# Tuning a nanobody against an M10 metallopeptidase

The target was a peptidase M10 metallopeptidase domain-containing protein from the Terrabacteria group, possibly just one domain of it. Its binding site consisted mostly of loops, flanked by helices.

Target sequence: MKRLLRTLAAGAALSAVAAAPAAASHSWNNYHWARTANPFTLQVGDNVLGDWDTHLRTANGDWSASAVMDTPTVPGTSNRRCSMTAGTAQVCNAKYGNNGWLGLASINLSGSHIMQASAKMNDTYFAGATYNNPNEKLHVMCQEIGHTFGLGHTSEDGSSQNTCMDYFSNTGTAATSTTSTHPNQHDYDQLAAIYSHTDSMSTLASSPATSAGMAGRSDARAYRTQRTDRGNHSEIMEHFSDGTTRITDVLWADGPRPTVDRG

Starting nanobody sequence: DVQLVESGGGLVQAGGSLRLSCAASGFTENVRTLYWGRQAPGKGREWVSGIGIISGSTAYASSVKGRFTISRDNAKNTLYLQMNNLKPEDTALYYCARTDRVIGKTKHYWGQGTQVTVSS

Predicted complex (target, then binder):
């Protein structure tokens, strides 16, 4: 489990040393679910159809291998529009239109605490030739779910670090590659770090959650919106008058992108 | 039929070491994690360290990282906690626990605990 970089160097200290350990620290600004105990349970609501169900169950199984968190697949409480439900992550797919993005992960925050989350897979692009393959679908599913509990990206250069949290694309000549379709040990180590503490309260659902929580935020207009672009991803941060924020990680398909005013 | 029986607690001076053991039985394919928790007098339960059954990944509370090591002997179904450089703040009832996946939920089981007392 301990990383020993020097044991793999069979000669000169090559450019492998240049892959700095800083990439191993990939929290999403330390956003996290508040919990009073570990291990904790994040219910992941199944609102998907078709082959996405297989990918959802695989990704949730992978994330449940963590020492701090379990991500059981539960019946979804949403629909194709993917409205959030307090204390849970809801995962959905649909033809969301030719709007530029493959996937979205959104979290509603009070301070650094995640209160509800969603992940959306856009069939408009995934049904097309470029993205319609199981490796890319699993990579994106695993990644969007990882964002819902506070993981960010490991690198932004498009290379594979063999984690679903990288920027690698399993498309084109790489469509048959299974790299980057699962979490790796660095992802589990990052979760152990993010969740090494407990909180004085919990934002998680305690049973099949139905509370209306922050769902109204999708209906309310943000008074301030900020966009940051990085490679084929963008982060959209929306601020609401009640002091809460919503952050969305956007994975763009190749091609034109919408203007920054997303809502 | 789930049994978790802790042993190895005792009185130790600050700076000392102690190794806790947990004999576990009733394993099924639904088991997800094994972990240690502790409860100091007048305080709530505190998660200390866990290990994922499938991944083998370990996690530690920030208060014990670098001093405690969790490990498991799969052949003997035994969970261990090696505690080094003990401090008076580590005084607590230490209990071993596990989580199982049940229909859409995670269920926790814990043992009765073993007392660790660290004198200054």
């Amino acid at each position: 489990m301990k990383r020993l970089l020097r044991t793999l160097a069979a000669g000169a200290a090559l450019s492998a040393v240049a892959a700095a350990p800083a990439a191993a620290s990939h929290s999403w600004n330390n956003y996290h679910w508040a919990r009073t105990a570990n291990p904790f349970t994040l219910q992941v609501g199944d609102n998907v159809l078709g082959d996405w169900d297989t990918h959802l169950r695989t990704a949730n199984g992978d994330w449940s291998a963590s020492a701090v968190m379990d991500t059981p697949t539960v019946p979804g409480t949403s629909n194709r529009r993917c409205s959030m439900t307090a204390g849970t992550a809801q995962v959905c797919n649909a033809k969301y239109g030719n709007n530029g993005w493959l996937g979205l992960a959104s979290i509603n925050l009070s301070g650094s605490h995640i209160m509800q989350a969603s992940a959306k897979m856009n069939d408009t692009y995934f049904a097309g030739a470029t993205y319609n393959n199981p490796n890319e679908k699993l990579h994106v599913m695993c990644q969007e779910i990882g964002h819902t509990f506070g993981l960010g990206h490991t690198s932004e250069d498009g290379s594979s670090q063999n984690t679903c949290m990288d920027y690698f694309s399993n498309t084109g000549t790489a469509a048959t590659s299974t790299t980057s379709t699962h979490p790796n040990q660095h992802d589990y180590d990052q979760l152990a770090a993010i969740y090494s503490h407990t909180d004085s309260m919990s934002t998680l659902a305690s049973s099949p959650a139905t509370s209306a929580g922050m769902a109204g935020r999708s209906d309310a207009r943000a008074y301030r919106t900020q966009r940051t672009d990085r490679g084929n991803h963008s982060e959209i941060m929306e601020h609401f008058s009640d002091g809460t924020t919503r952050i969305t990680d956007v994975l763009w398909a190749d091609g034109p992108r919408p203007t920054v005013d997303r809502g | 039929d789930v049994q978790l029986v802790e042993s190895g607690g005792g009185l130790v001076q600050a700076g000392g070491s102690l190794r806790l053991s947990c004999a576990a039985s009733g394993f099924t394919e639904n088991v997800r994690t094994l972990y240690w928790g502790r409860q100091a007098p007048g305080k709530g339960r505190e998660w200390v360290s866990g290990i994922g059954i499938i991944s083998g990944s370990t996690a530690y509370a920030s208060s014990v990282k670098g001093r405690f090591t969790i490990s498991r002997d799969n052949a003997k179904n035994t969970l261990y906690l090696q505690m080094n450089n003990l401090k008076p703040e580590d005084t607590a009832l230490y209990y071993c626990a596990r989580t199982d996946r049940v229909i859409g939920k995670t269920k926790h089981y814990w043992g009765q605990g073993t007392q660790v007392t660290v004198s200054s």

Residues are numbered sequentially along each chain, not by an antibody scheme. Every structure and binding effect here was a computed estimate, presumably sensible but never measured.

At the start, the binder's T33 rested on target A67, Y35 and H108 on target P39, and framework W47 on target N38 and V68. CDR2 covered target A65, Y188 and A192, while CDR3 made polar contacts with target T41, S64 and D70. Each step mutated the template, meaning the best binder so far.

## Step 1: T58→I and K105→G

T58→I in CDR2 with K105→G in CDR3: a probable large improvement, and the variant became the template. Before and after, position 58 only grazed target A67 and A192. Position 105 brushed target P72, and as glycine also D70. Such faint contacts did not explain the gain.

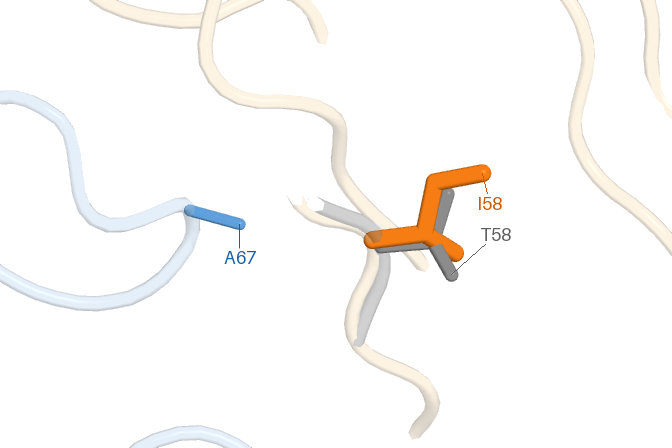
T58→I near target A67, with the old binder laid onto the new pose, the old side chain gray, the new one orange and the target blue. The close-ups each come from a single predicted structure, whose polar contacts are dashed; the text goes by what most predictions agree on, which may be fewer bonds.

## Step 2: I54→L and S57→H

Two changes were made to CDR2, I54→L and S57→H, and the predicted outcome was a steep decline in binding. Leucine lost most of isoleucine's contact with target A65. Histidine kept serine's hydrogen bond to the target A67 backbone and added contacts, but binder S55 came off target Y188. The larger ring may have crowded the loop, though neither mutation was tried alone.

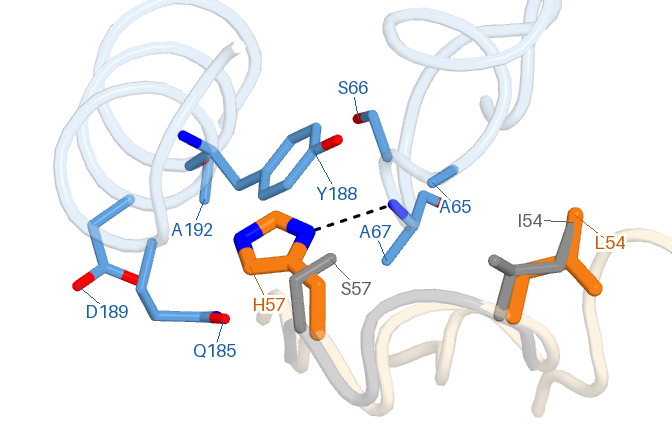
S57→H and I54→L beside target A65, A67 and Y188.

## Step 3: Y35→I and S57→Y

The takeaway for Y35→I in CDR1 with S57→Y in CDR2 was that predicted binding deteriorated sharply. The variant could not be placed reliably on the target. In the template, Y35 lay against target P39, while S57 touched target Y188 and hydrogen-bonded to the A67 backbone. Removing one ring or forcing in another could each have been responsible.

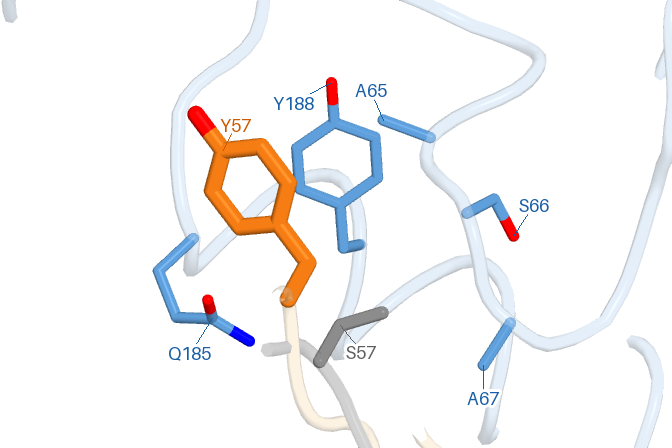
S57→Y beside target A65, A67 and Y188.

## Step 4: A59→R

The CDR2 variant A59→R was predicted to associate far less readily than the template. Alanine's methyl group had sat against target A192, whereas arginine yielded no dependable pose. A long, charged side chain probably had no room against this helix.

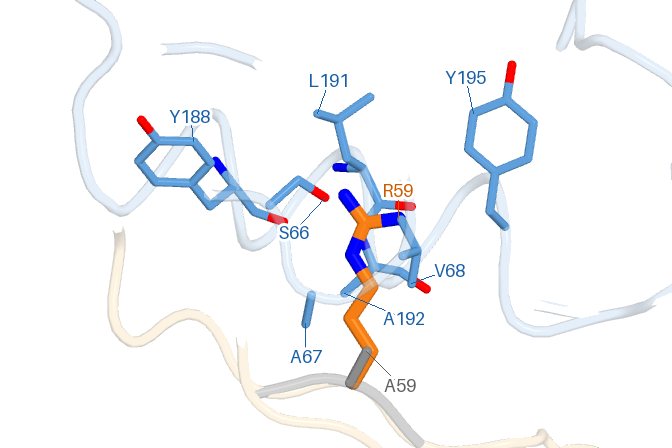
A59→R laid onto the earlier design's pose, near target V68, Y188, A192 and Y195.

## Step 5: G50→F

With G50→F in CDR2, modelled engagement was far worse than the template's. Glycine had lain just within reach of target A67, and with phenylalanine the binding geometry became uncertain. Having no side chain may have been what let the target's loop come close.

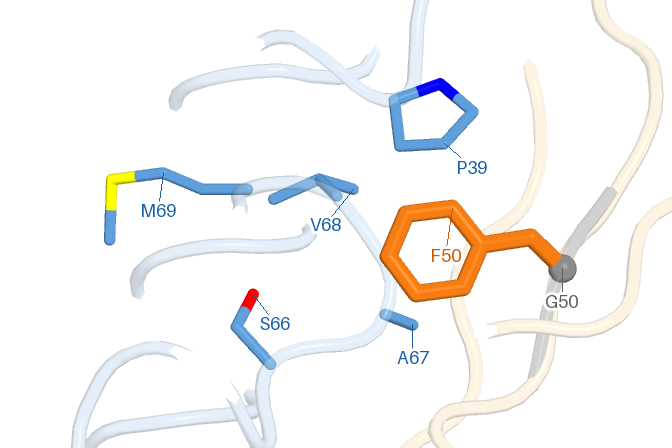
G50→F laid onto the earlier design's pose, near target P39, A67 and V68.

## Step 6: S55→E

S55→E in CDR2: a probable severe impairment. Serine had hydrogen-bonded to the backbone of target A65 while nestling against A65 and Y188. No convincing complex emerged with glutamate, which is longer, charged and normally unable to donate a hydrogen bond, all plausible liabilities in a snug spot.

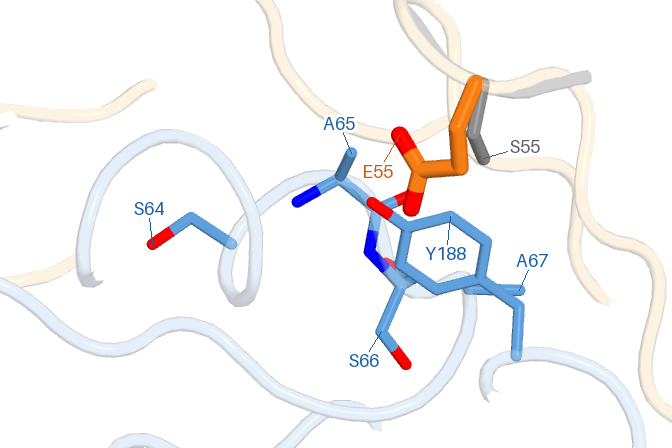
S55→E laid onto the earlier design's pose, near target A65 and Y188.

## Step 7: I54→R

One change was made to CDR2, I54→R, and the predicted outcome was an improvement in binding. Isoleucine had only leaned on target A65. Arginine preserved that contact and added a hydrogen bond to the target G61 backbone and a salt bridge with D62. Its aliphatic stem apparently did isoleucine's job while its charged tip reached new partners. R54 joined the template.

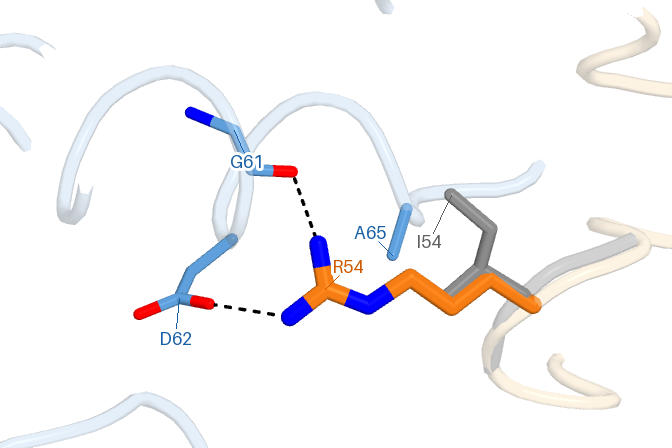
I54→R beside target G61, D62 and A65.

## Step 8: R32→L and T106→Y

For R32→L in CDR1 with T106→Y in CDR3, the takeaway was much poorer predicted binding. In the template, R32 hydrogen-bonded to the backbones of target S64, S66 and M69 and formed a salt bridge with D70. Leucine merely rested on D70. Tyrosine exchanged threonine's hydrogen bonds to target T41 and D70 for packing against T41. Together, these nonpolar contacts seemed a poor substitute for the polar network.

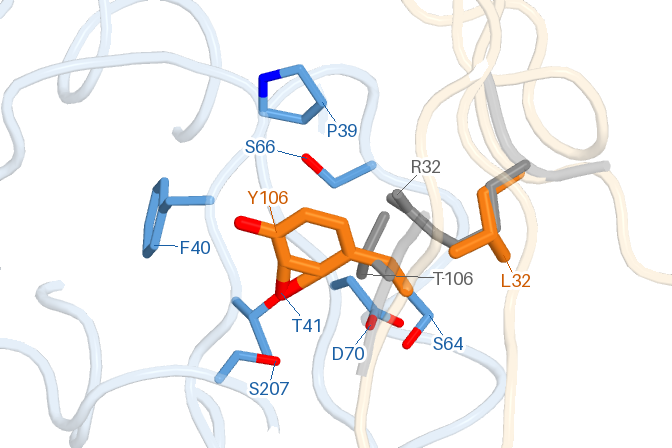
T106→Y and R32→L beside target T41, S64, S66 and D70.

## Step 9: I58→M and R101→Y

The variant carrying I58→M in CDR2 and R101→Y in CDR3 was expected to associate less readily than the template. Methionine skimmed target A192 but no longer A67. Tyrosine lay on target P72, giving up arginine's hydrogen bond to S64 and salt bridge with D70. That was the more visible loss, but the two effects could not be separated.

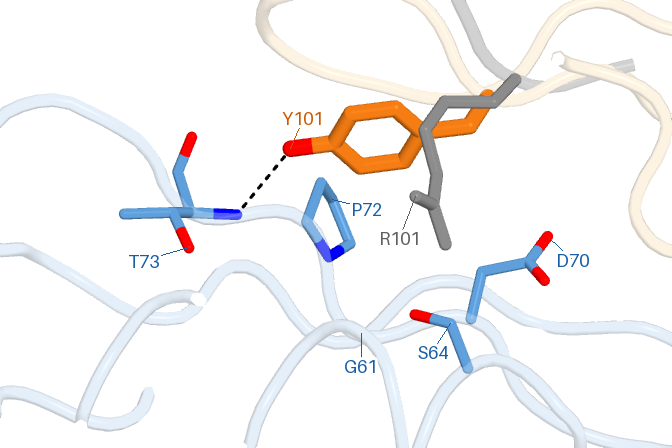
R101→Y beside target S64, D70 and P72.

## Step 10: R32→H

With R32→H in CDR1, computed engagement fell far below the template's. Histidine retained only the contacts with target S64. Binder R101 also lost its salt bridge to target D70, and binder T106 its hydrogen bonds to target T41 and D70. This single mutation suggested that arginine's reach and charge both anchored CDR1 and helped seat CDR3.

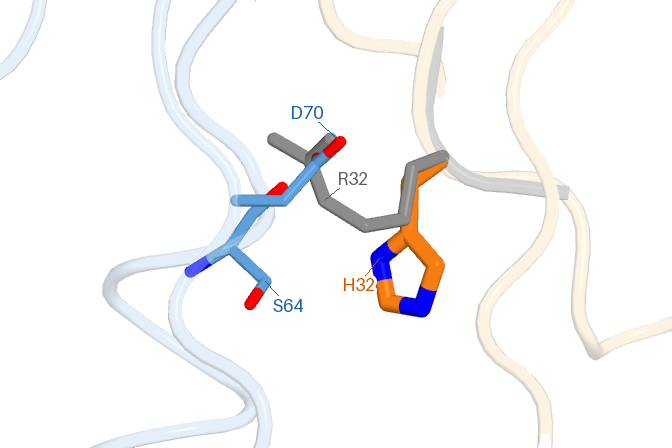
R32→H near target S64 and D70, with the old binder laid onto the new pose.

## Step 11: R54→I and I103→G

R54→I in CDR2 with I103→G in CDR3: a probable large impairment. Isoleucine 54 still met target A65, but the bonds to G61 and D62 vanished, reversing step 7. Position 103 went from no consistent contact to grazing target P72. Glycine may have added to the damage by loosening CDR3.

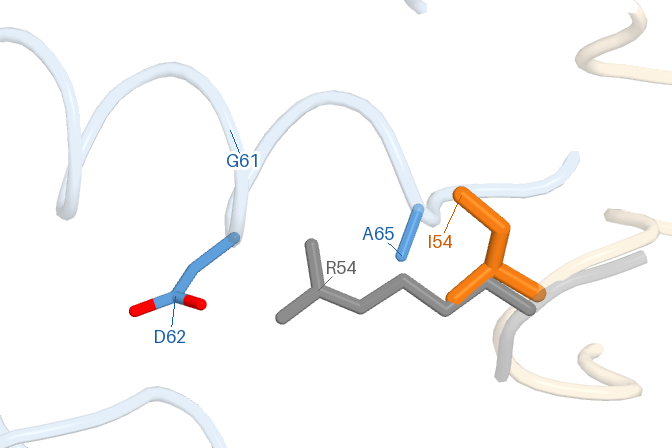
R54→I beside target G61, D62 and A65.

## Step 12: R32→N and G105→I

The binder received R32→N in CDR1 and G105→I in CDR3, and predicted binding declined. Asparagine hydrogen-bonded to target D70 but made none of arginine's backbone bonds, probably being too short. Binder R54 and R101 lost their salt bridges, and R101 its bond to target S64. Position 105 stayed on the fringe of target D70 and P72.

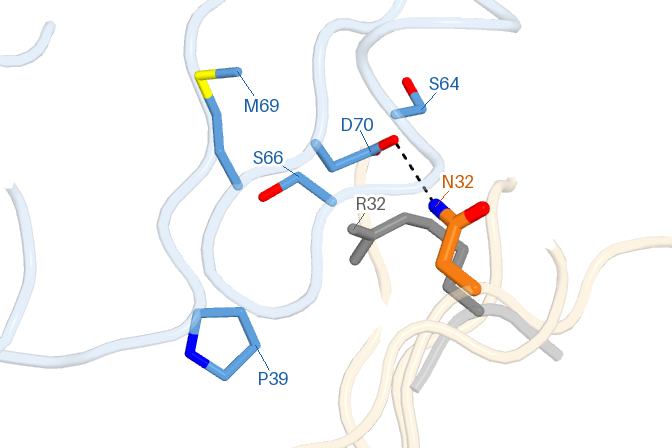
R32→N beside target S64, S66, M69 and D70.

## Step 13: G56→N and G105→K

The takeaway for G56→N in CDR2 with G105→K in CDR3 was that predicted binding held steady, so the template was kept. Neither residue at 56 made lasting contact, and lysine 105, like glycine, only brushed target D70 and P72. This hinted that T58→I had mattered more in step 1, although G56→N could have masked a cost of the lysine.

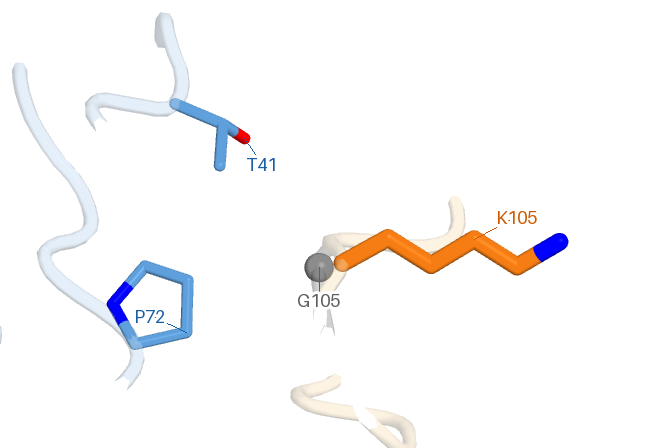
G105→K beside target T41 and P72.

## Step 14: R101→Q and T106→Q

The CDR3 variant with R101→Q and T106→Q was predicted to associate more readily than the template, which it replaced. Q101 gave up arginine's bonds to target S64 and D70 and found no stable partner. Q106 kept threonine's hydrogen bond to target T41, traded the one to D70 for one to the F40 backbone, and lay against P39 and D70. Glutamine's longer reach at 106 plausibly helped, but the credit belonged to the pair.

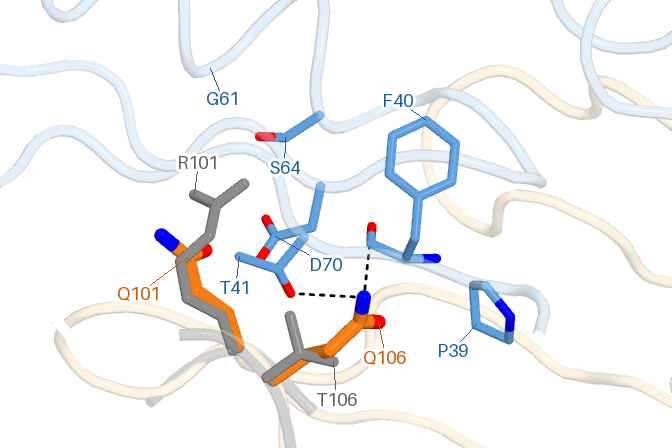
T106→Q and R101→Q beside target P39, F40, T41, S64 and D70.

## Step 15: A59→W

With A59→W in CDR2, the target was expected to be engaged far worse than by the template. Alanine's close fit on target A192 gave way to an unresolved binding mode. Since both arginine and tryptophan fared badly here, size was the likely common cause.

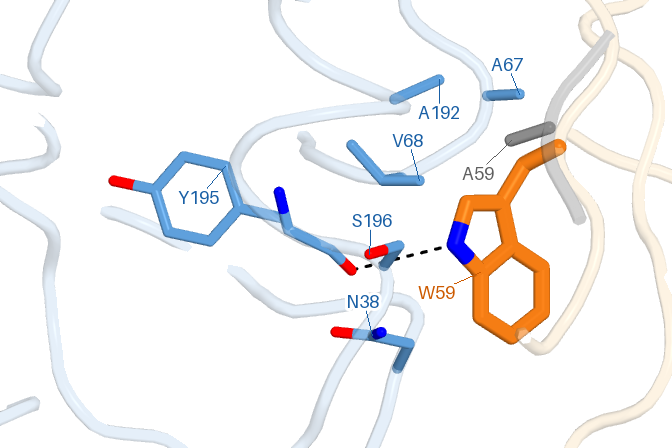
A59→W beside target V68, A192 and Y195.

## Step 16: Y35→E and S55→A

Y35→E in CDR1 with S55→A in CDR2: a probable major impairment, with no trustworthy pose. The mutations removed both the ring that had covered target P39 and the hydroxyl that had bonded to the target A65 backbone. Either loss, or the new negative charge, might have been responsible.

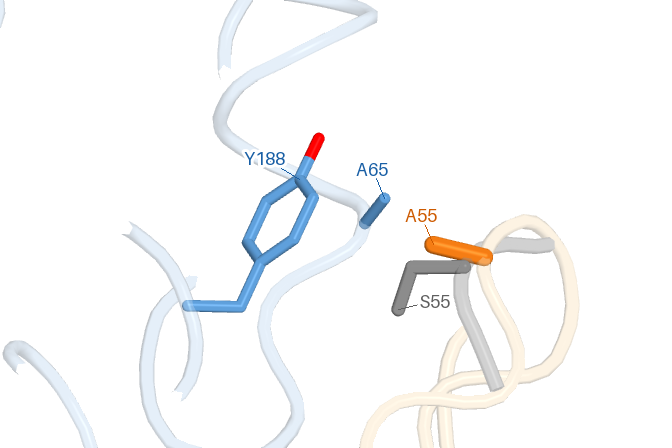
S55→A beside target A65 and Y188.

## Step 17: I51→Y and S55→N

CDR2 received I51→Y and S55→N, and predicted binding was essentially unchanged, so the template stood. Position 51 still only grazed target A67. Asparagine 55 stayed against target A65 but lost serine's hydrogen bond and its contact with Y188, and binder Q106 came off target D70. Binder S57 gained hydrogen bonds to the target A65 and A67 backbones, perhaps compensating.

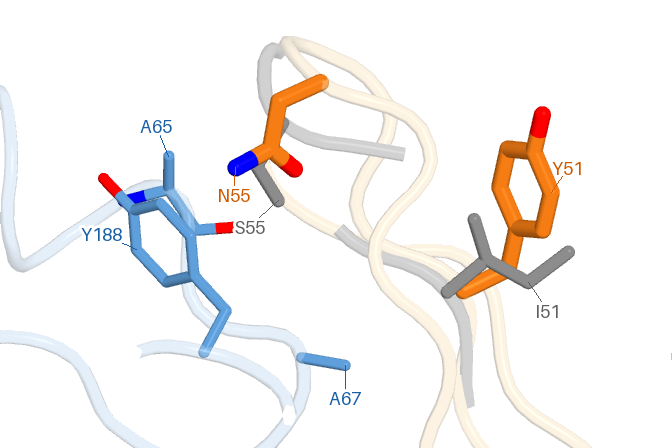
S55→N and I51→Y near target A65, A67 and Y188, with the old binder laid onto the new pose.

## The final design and what the target wanted

The best design came from step 14 and carried I54→R, T58→I, R101→Q, K105→G and T106→Q. It was predicted to bind far better than the start, through a confidently modelled interface.

Final sequence: DVQLVESGGGLVQAGGSLRLSCAASGFTENVRTLYWGRQAPGKGREWVSGIGIRSGSIAYASSVKGRFTISRDNAKNTLYLQMNNLKPEDTALYYCARTDQVIGGQKHYWGQGTQVTVSS

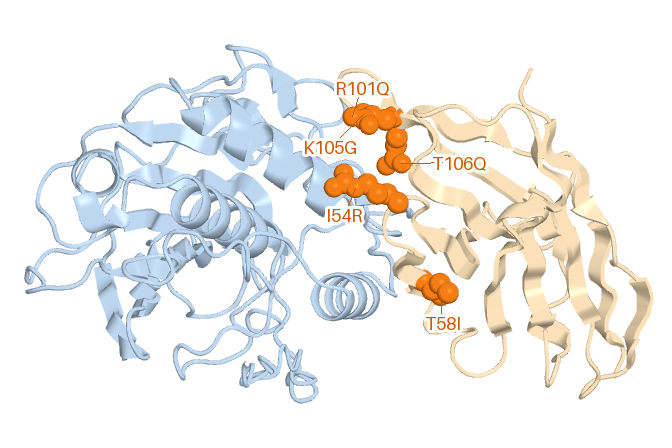
The whole final complex, with the target pale blue, the binder pale orange and the side chains that differ from the start as orange spheres.

The predictions favored arginines at binder positions 32 and 54, each pairing with a target aspartate (D70 and D62, respectively) while hydrogen-bonding to nearby backbone. Arginine 101 was dispensable when replaced by glutamine alongside Q106, whose amide reached target F40 and T41. The pairing of I58 and G105 was also favored, for reasons the contacts left unclear.

Where the surfaces met closely, the predictions preferred small binder residues: glycine at 50, alanine at 59 and a compact, neutral, polar side chain at 55. Keeping the Y35 ring on target P39 and the small S57 on target Y188 also looked prudent, though both were changed only in pairs. Binder T33, W47, S62, G104 and H108 completed the interface but were never varied. The changes to avoid, by these predictions, were bulk at 50 or 59, glutamate at 55 and shorter replacements for R32 or R54.